Q: What is the starting design, and how does it sit on its target?

A: It is a 91-residue minibinder against the small nuclear ribonucleoprotein Sm D2 from Parabasalia.

Target: MTEDPQPEDSMEPSEMTNLQTGPMAPIVKAVYDKEPLLIALRSNRKLYGYIKAVDRHWNMILEHVIEITPTPAKPGQPAAAPIQRRINRLFLRGDNVICIYPNPKPIENSA

Starting binder: NKSEKKRRRRIGEKIKPKIRKLFGNDIIFSENFLNEVVEIIVKYSPEEAPEKVEKIFNDGVSIIFKGEPELIKKYKKKGKILKKLIEKALQ

Predicted structure:
């Protein structure tokens, strides 16, 4: 029987240390360093924000999020600016995540 | 369903660590996306699957990094290596 993380395990150094030695290490580093990440979602949306908590299933609590939704260009018309939405805090299910870019280019704040 | 599940597991155990090593700290893929790569490999022939994975990856990069041609170029180079990695793994 595999022991699942307990509620307090998100605070335990051994749990974060285990993630630090695996493929999520750059994500864990960004959590500790309070650096923003770019998260690509399945709906061609992307999130620019700060991960407050993450588990081994990629479920996340995010803060200070800028959600970026592309606006499709119509033929013969100039491309519209993407739609940006600010979300103070967001629970993100891991099954919506395609990938994370841990060293994103900063997003210019237009709002 | 069980026989297909075993094939997905074997392919995943072979492919997923190689993909993670290729992209390192540049892109951290979710387990769900890596499972979709495995699904493509199971569904399509060994000649077709690598190109389909590259196309999906390249299309995603083009959407996410629209307006950043240097990043698109950088990641599409890794996409070509991804294609070759899958080709070799299926030999």
């Amino acid at each position: 029987m595999t022991e699942d993380p307990q509620p307090e395990d998100s605070m335990e150094p051994s749990e974060m240390t285990n993630l630090q030695t695996g493929p999520m290490a750059p994500i864990v580093k960004a959590v500790y360093d309070k650096e923003p990440l770019l998260i690509a979602l399945r709906s061609n949306r992307k999130l620019y924000g700060y991960i407050k908590a993450v588990d081994r299933h990629w479920n996340m609590i995010l803060e200070h999020v800028i959600e970026i939704t592309p606006t499709p260009a119509k033929p013969g018309q100039p491309a519209a600016a993407p739609i940006q939405r600010r979300i103070n805090r967001l629970f993100l299910r891991g099954d919506n995540v395609i990938c994370i870019y841990p060293n994103p280019k900063p997003i210019e704040n237009s709002a | 369903n069980k026989s297909e599940k075993k094939r997905r597991r074997r392919i995943g155990e072979k492919i997923k660590p190689k993909i993670r090593k290729l992209f390192g700290n540049d892109i951290i893929f979710s387990e769900n996306f890596l499972n979709e790569v495995v699904e493509i490999i199971v569904k399509y022939s060994p000649e077709e699957a690598p190109e389909k994975v590259e196309k999906i990856f390249n299309d995603g990069v083009s959407i996410i990094f629209k307006g950043e041609p240097e990043l698109i170029k950088k990641y599409k180079k890794k996409g070509k290596i991804l294609k070759k990695l899958i080709e070799k793994a299926l030999q």

All structures and binding effects here are computed estimates that no experiment has tested.

A binder loop runs along the target's strand from Ile98 to Tyr101, with backbone hydrogen bonds from binder Ile28 to target Ile100 and from binder Ser30 to target Ile98. In the binder's second helix, Phe33 touches target Ile98 and Glu36 forms a salt bridge with target Arg42. From its third helix, Ile63, Ile64 and Phe65 cover target Leu38, Ala40, Asn44, Lys46 and Tyr101.

Q: What happens in the first trial, I28Y/E31V/F65Y?

A: It is predicted to be very harmful, leaving no reliable pose. Binder Ile28 had nestled among target Pro26, Ile27 and Trp58, Glu31 had grazed Trp58, and Phe65 had met Leu38 and Tyr101. Tyrosine may fit those greasy sites poorly, but no single edit can be blamed.

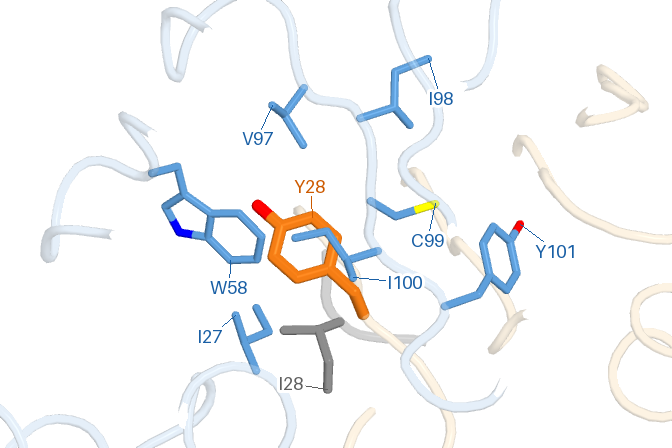
I28Y overlaid on the earlier pose near target Ile27, Trp58 and Ile100, with the old side chain gray, the new one orange and target residues blue. Here and below, any dashes link polar atoms that lie close in one sampled model; the description keeps to bonds found in a majority of the models.

Q: What about E13Q?

A: The prediction is harmless, with no real change. Neither side chain at this position in the binder's first helix keeps contact with the target. The starting design remains the working design.

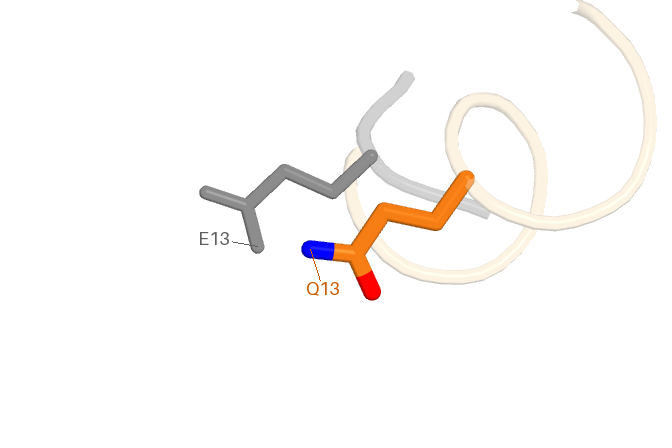
E13Q, with no target residue near enough to draw.

Q: And I64V?

A: This is predicted to be very helpful, and it enters the working design. Binder Val64 keeps the backbone hydrogen bond to target Lys46 and the contact with Tyr101, while giving up packing against Ala40 and Lys46. Binder Glu68 gains a salt bridge with target Lys105. Losing one carbon may let the helix settle more comfortably.

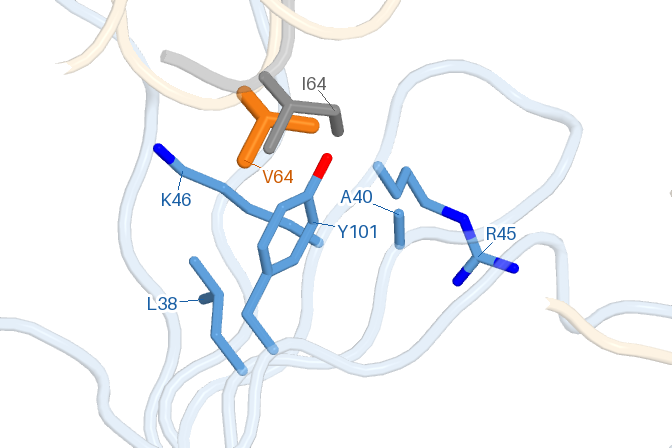
I64V beside target Leu38, Ala40, Lys46 and Tyr101.

Q: How does I63L fare next door?

A: It is predicted to be strongly harmful. Binder residue 63 touches target Asn44 either way, but binder Tyr75 loses target Tyr101. Leucine's different branching might shift the helices, though the contacts explain little of so large a drop.

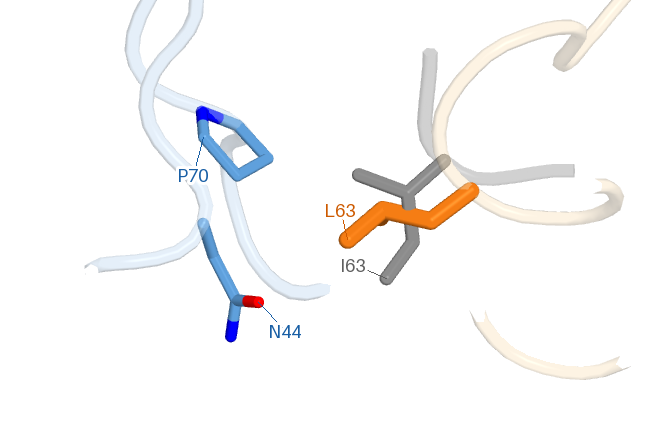
I63L near target Asn44 and Pro70.

Q: And the same swap in the loop, I27L?

A: That too is predicted to be very harmful. Binder Ile27 had rested against target Cys99 and Tyr101, and with leucine no dependable pose emerges. Both side chains are hydrophobic and equal in size, so shape may matter in this setting.

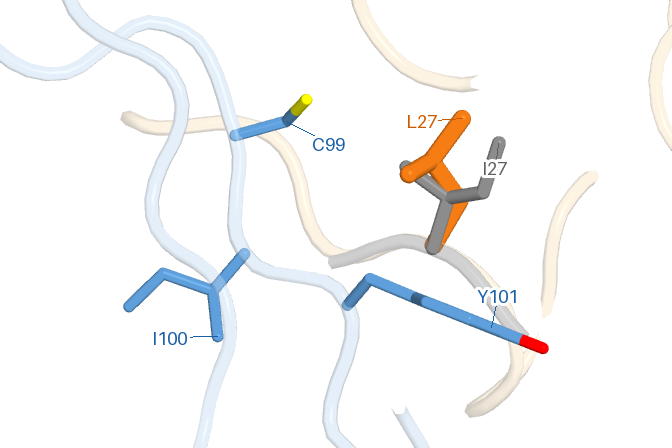
I27L beside target Cys99, Ile100 and Tyr101.

Q: What does E13Q/E31P/K66D do?

A: The set is predicted to be helpful, and all three edits are carried forward. Binder Pro31 sits against target Trp58, which glutamate only brushed, and proline suits both an aromatic neighbour and the start of a helix. Where binder Lys66 grazed target Ala79, Asp66 makes a backbone hydrogen bond to Lys46, and its charge may also suit that lysine. Binder Ile63 gains target Ala40, while Ile27 and Tyr75 lose target Tyr101. Gln13 still makes no contact and was neutral alone, so the other edits probably matter more.

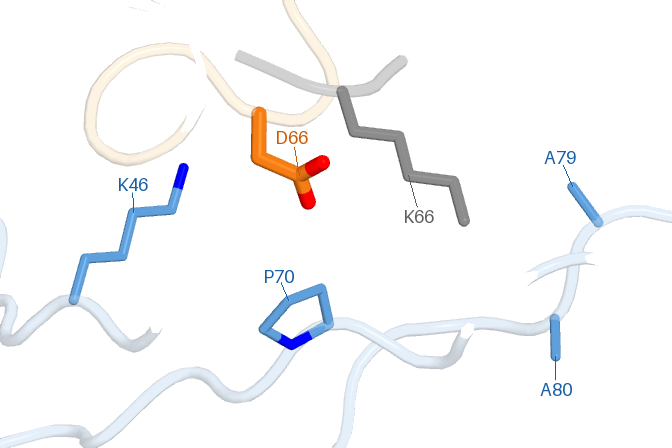
K66D near target Lys46, Pro70 and Ala79.

Q: Next, K14R/R20Y/D26E?

A: A very harmful result is predicted, with no trustworthy pose. Binder Lys14 had no lasting contact, Arg20 had leaned on target Pro23, and Asp26 had skimmed target Ile100 through Pro102. These sparse contacts do not reveal the cause.

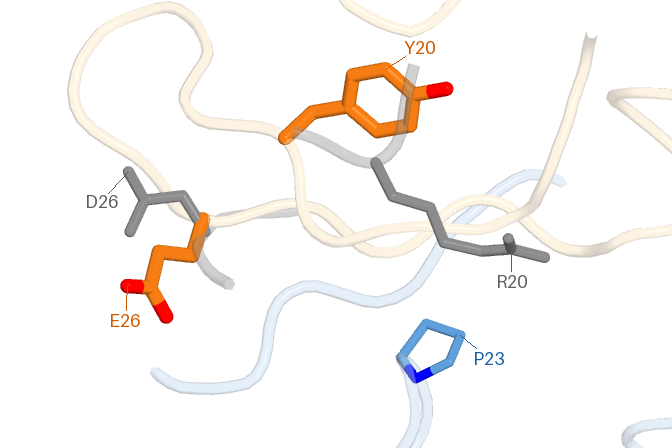
D26E and R20Y, with target Pro23.

Q: What about I28W/F29W/S30R?

A: These are predicted to be severely harmful, and the binder finds no settled position. Its Ile28 and Ser30 had supplied the backbone pairing, with Phe29 against target Ile98 and Cys99. Enlarging all three plausibly holds the loop too far from the strand.

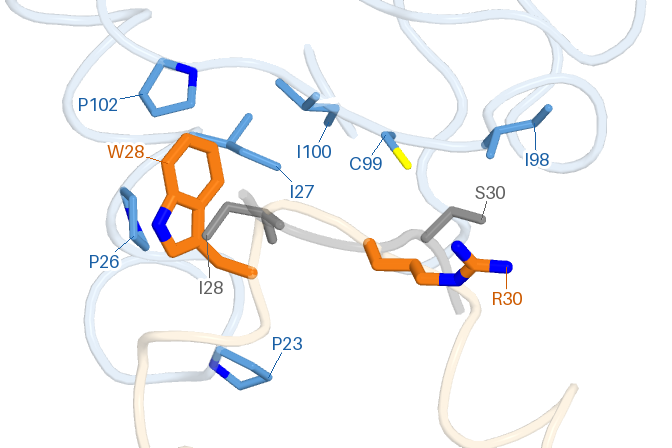
I28W and S30R near target Pro26, Ile27, Ile98 and Ile100.

Q: How does R20F/N25M/E36Y turn out?

A: It is predicted to be very harmful, and the pose shifts. Binder Phe20 loses target Pro23, which Met25 now reaches in addition to Pro26. Binder Tyr36 lies against target Arg42 and Ile98 but cannot form glutamate's salt bridge, and binder Asp66 loses its bond to target Lys46. The new nonpolar contacts apparently do not repay the losses.

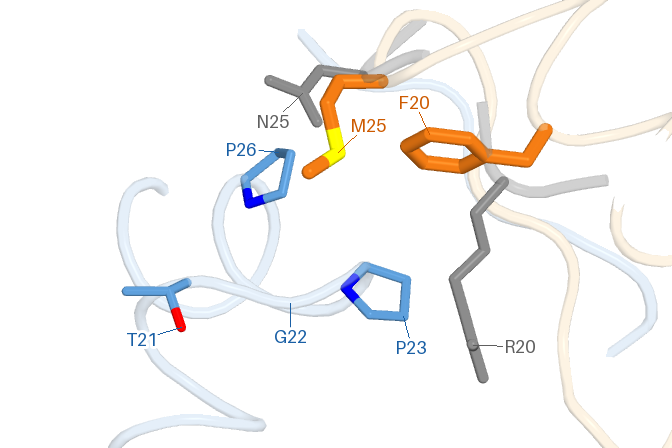
N25M and R20F near target Pro23 and Pro26.

Q: And I28F/F29L/S30T?

A: Again the prediction is strongly harmful, with no credible pose. Binder Ser30 had fitted against target Trp58 and hydrogen-bonded to the backbone of Val97. Threonine's extra methyl could crowd that spot, but the ring added at 28 or removed at 29 could equally be responsible.

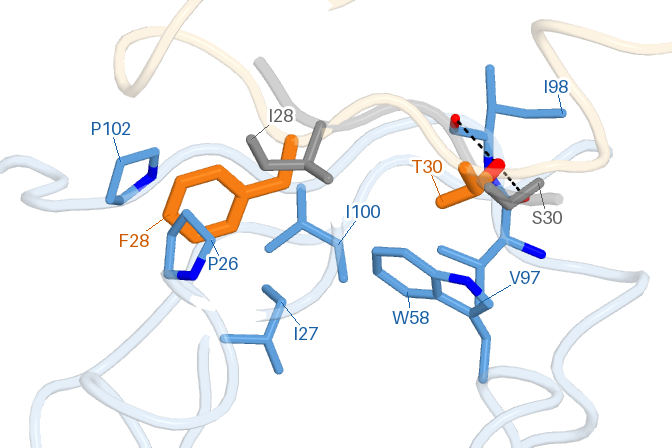
I28F and S30T among target Ile27, Trp58, Val97 and Ile98.

Q: What comes of F29A/F33I/V64L?

A: The trio is predicted to be very harmful, and the binder docks differently. Its Ala29 has no stable contact, Ile33 leaves target Ile98 for Ala53 and Asn59 through Ile61, and Leu64 leaves the Lys46 patch for Arg93 and Asn96. Removing both aromatic rings from around target Ile98 may undo the original anchoring.

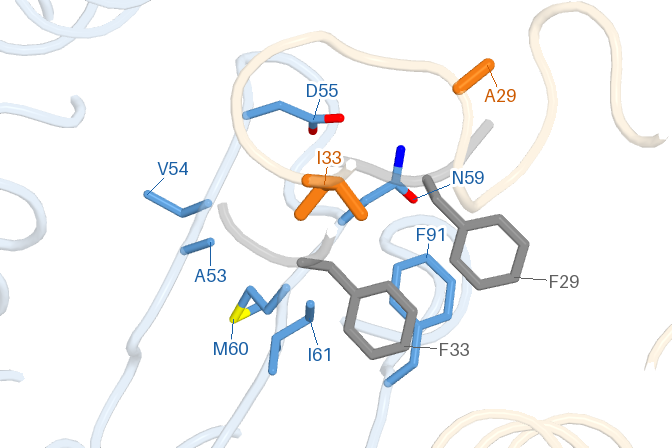
F33I and F29A, with the old binder overlaid on the new pose near target Ala53, Asn59, Met60 and Ile61.

Q: What about K14R alone?

A: It is predicted to be harmful, though less drastically. Both side chains are positive and neither holds on to the target, so the contacts offer no explanation.

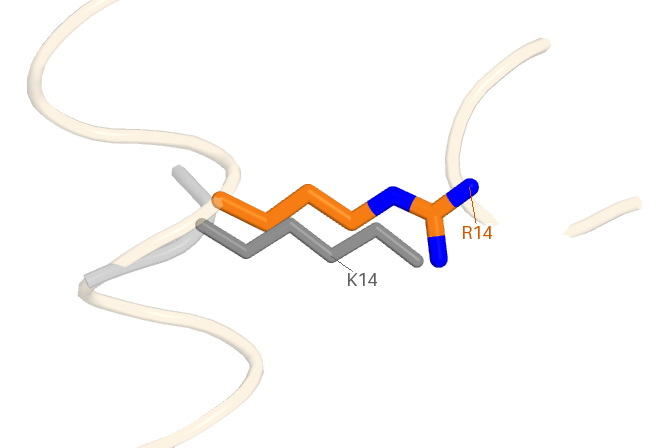
K14R, with no target residue in drawing range.

Q: And N25L/S30F/F33L?

A: This combination is predicted to be very harmful, and its pose is unresolved. Binder Asn25 had touched target Pro26, and Phe33 had covered Ile98. Phenylalanine at 30 adds bulk and removes serine's hydroxyl beside the target backbone, a plausible cause that the trial does not isolate.

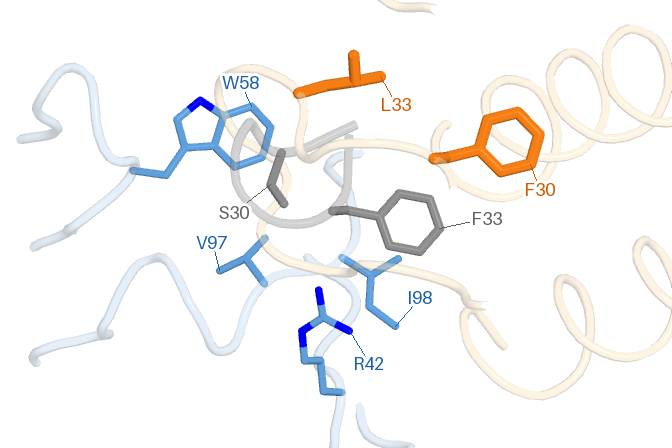
S30F and F33L overlaid on the earlier pose near target Arg42, Trp58, Val97 and Ile98.

Q: How does E47S/D66P/L71Q do?

A: A strongly harmful effect is predicted. Binder Pro66 only skims target Lys46, losing aspartate's backbone hydrogen bond, and proline has neither an amide hydrogen nor a charge to offer. Binder Gln71 loses leucine's faint touch on target Tyr101, and Ile63 loses target Ala40. Position 47 stays off the interface.

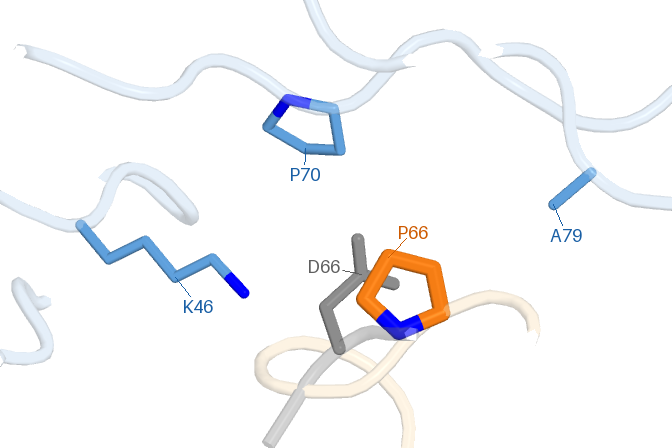
D66P near target Lys46, Pro70 and Ala79.

Q: What of I28V/P31G/I63L?

A: Together they are predicted to be very harmful. Binder Val28 keeps isoleucine's contacts, but Gly31 nearly lets go of target Trp58. Binder Leu63 trades target Ala40 for Pro70 and bonds through the backbone to Lys46, as Asp66 loses that bond. Glycine's flexibility and missing side chain may contribute to the drop.

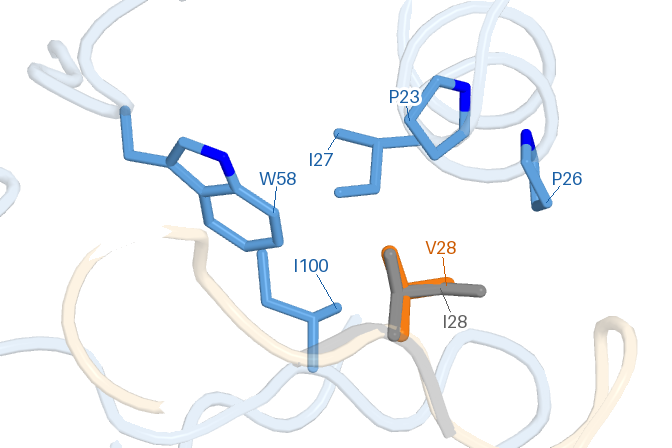
I28V among target Pro26, Ile27, Trp58 and Ile100.

Q: What does I63L do alone in the present working design?

A: Here it is predicted to be harmless, about level and not adopted. Binder Leu63 keeps target Ala40 and Asn44, adds Arg45 and Pro70, and takes over the Lys46 bond from binder Asp66. Its earlier penalty therefore seems to depend on the surrounding sequence, and the previous trial's loss probably involves I28V or P31G.

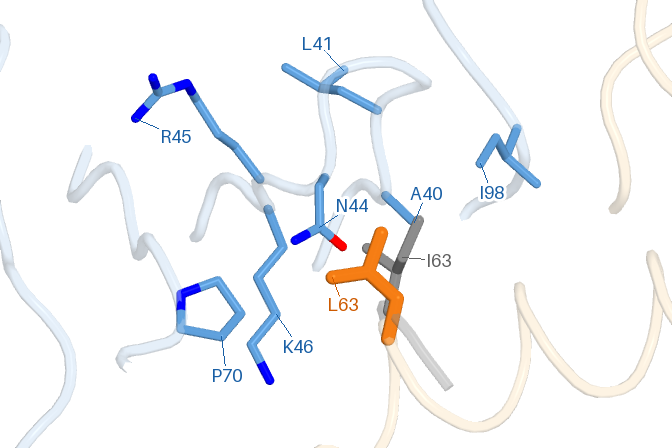
I63L near target Ala40, Asn44, Arg45, Lys46 and Pro70.

Q: And I63Y?

A: Tyrosine is also predicted to be harmless, with no clear gain, so isoleucine stays. Binder Tyr63 hydrogen-bonds to the backbone of target Leu41 and Arg45 and lies along Asn44 through Lys46. It gives up Ala40, and binder Asp66 loses its Lys46 bond, so gains and losses may cancel.

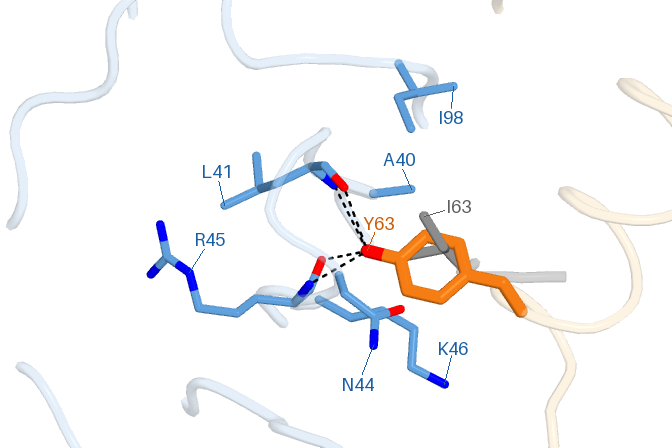
I63Y near target Leu41, Asn44, Arg45 and Lys46.

Q: What happens with N25E/I27L/V61I?

A: This set is predicted to be helpful and joins the working design. Binder Glu25 touches target Pro26 as asparagine did, and position 61 remains off the interface. Binder Leu27 keeps target Cys99 and restores contact with Tyr101. That hydrophobic contact may help, but I27L alone was very harmful earlier, so its effect appears to depend on context and it cannot take sole credit.

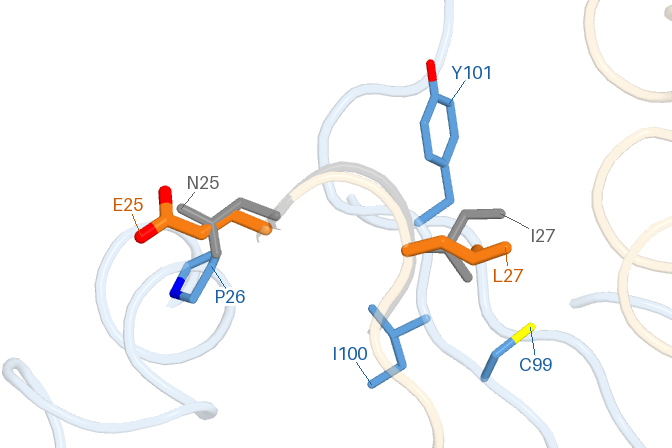
I27L and N25E near target Pro26, Cys99 and Tyr101.

Q: And F29A alone?

A: It is predicted to be very harmful. Binder Phe29 had covered target Ile98 and Cys99, which alanine scarcely reaches. Binder Ser30 draws closer to target Ile98, but Ile63 loses target Ala40 and Arg45, and Asp66 loses its Lys46 bond. The ring seems to cover the strand while also supporting the third helix's placement.

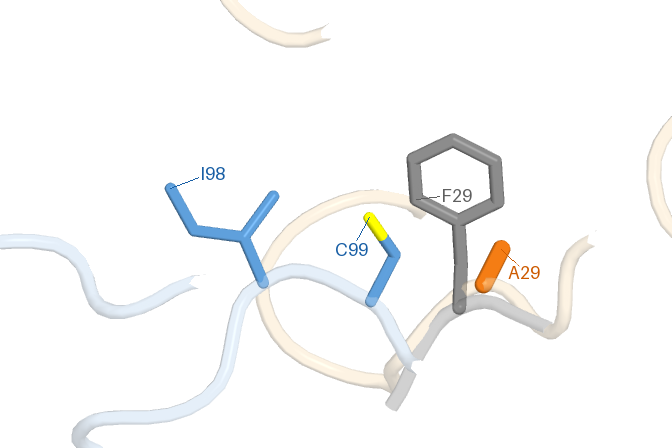
F29A beside target Ile98 and Cys99.

Q: Which design comes out best overall?

A: The one carrying E13Q/N25E/I27L/E31P/V61I/I64V/K66D. It has a confidently modelled interface and is predicted to bind far better than the start.

Final binder: NKSEKKRRRRIGQKIKPKIRKLFGEDLIFSPNFLNEVVEIIVKYSPEEAPEKVEKIFNDGISIVFDGEPELIKKYKKKGKILKKLIEKALQ

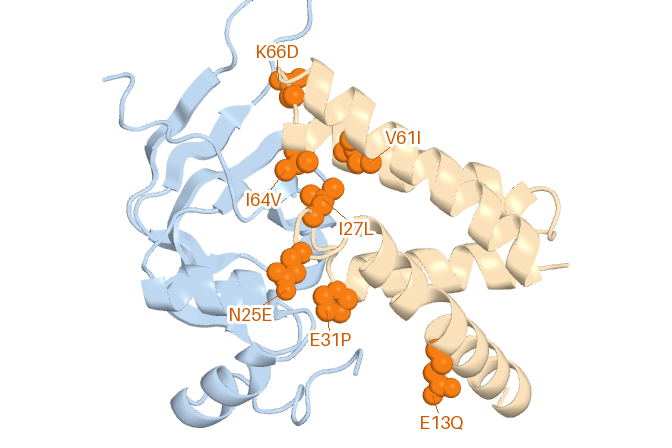
The final complex, with the target pale blue, the binder pale orange and side chains that differ from the start as orange spheres.

Q: What does this target want from a binder?

A: The predictions favor a loop paired with the target's strand at Ile98 and Ile100. On the binder, that means Ile28 filling the hydrophobic patch by target Trp58, a large ring at 29 over Ile98 and Cys99, and a small serine at 30 bonding to the backbone. Proline at 31 against target Trp58, Phe33 on Ile98 and Glu36 opposite Arg42 complete that side, though these, like 28 and 30, were only changed in combinations.

On the other side, they favor a compact valine at binder 64 and Asp66 near target Lys46, with Phe65 on Tyr101 and Glu68 opposite Lys105. Binder position 63 accepts isoleucine, leucine or tyrosine in a suitable background, and leucine at 27 is similarly conditional.

They disfavor stripping the ring from binder position 29 and, less certainly, adding bulk at 28 or 30, glycine at 31 or proline at 66. Even conservative swaps away from the interface, such as K14R, can carry a predicted cost.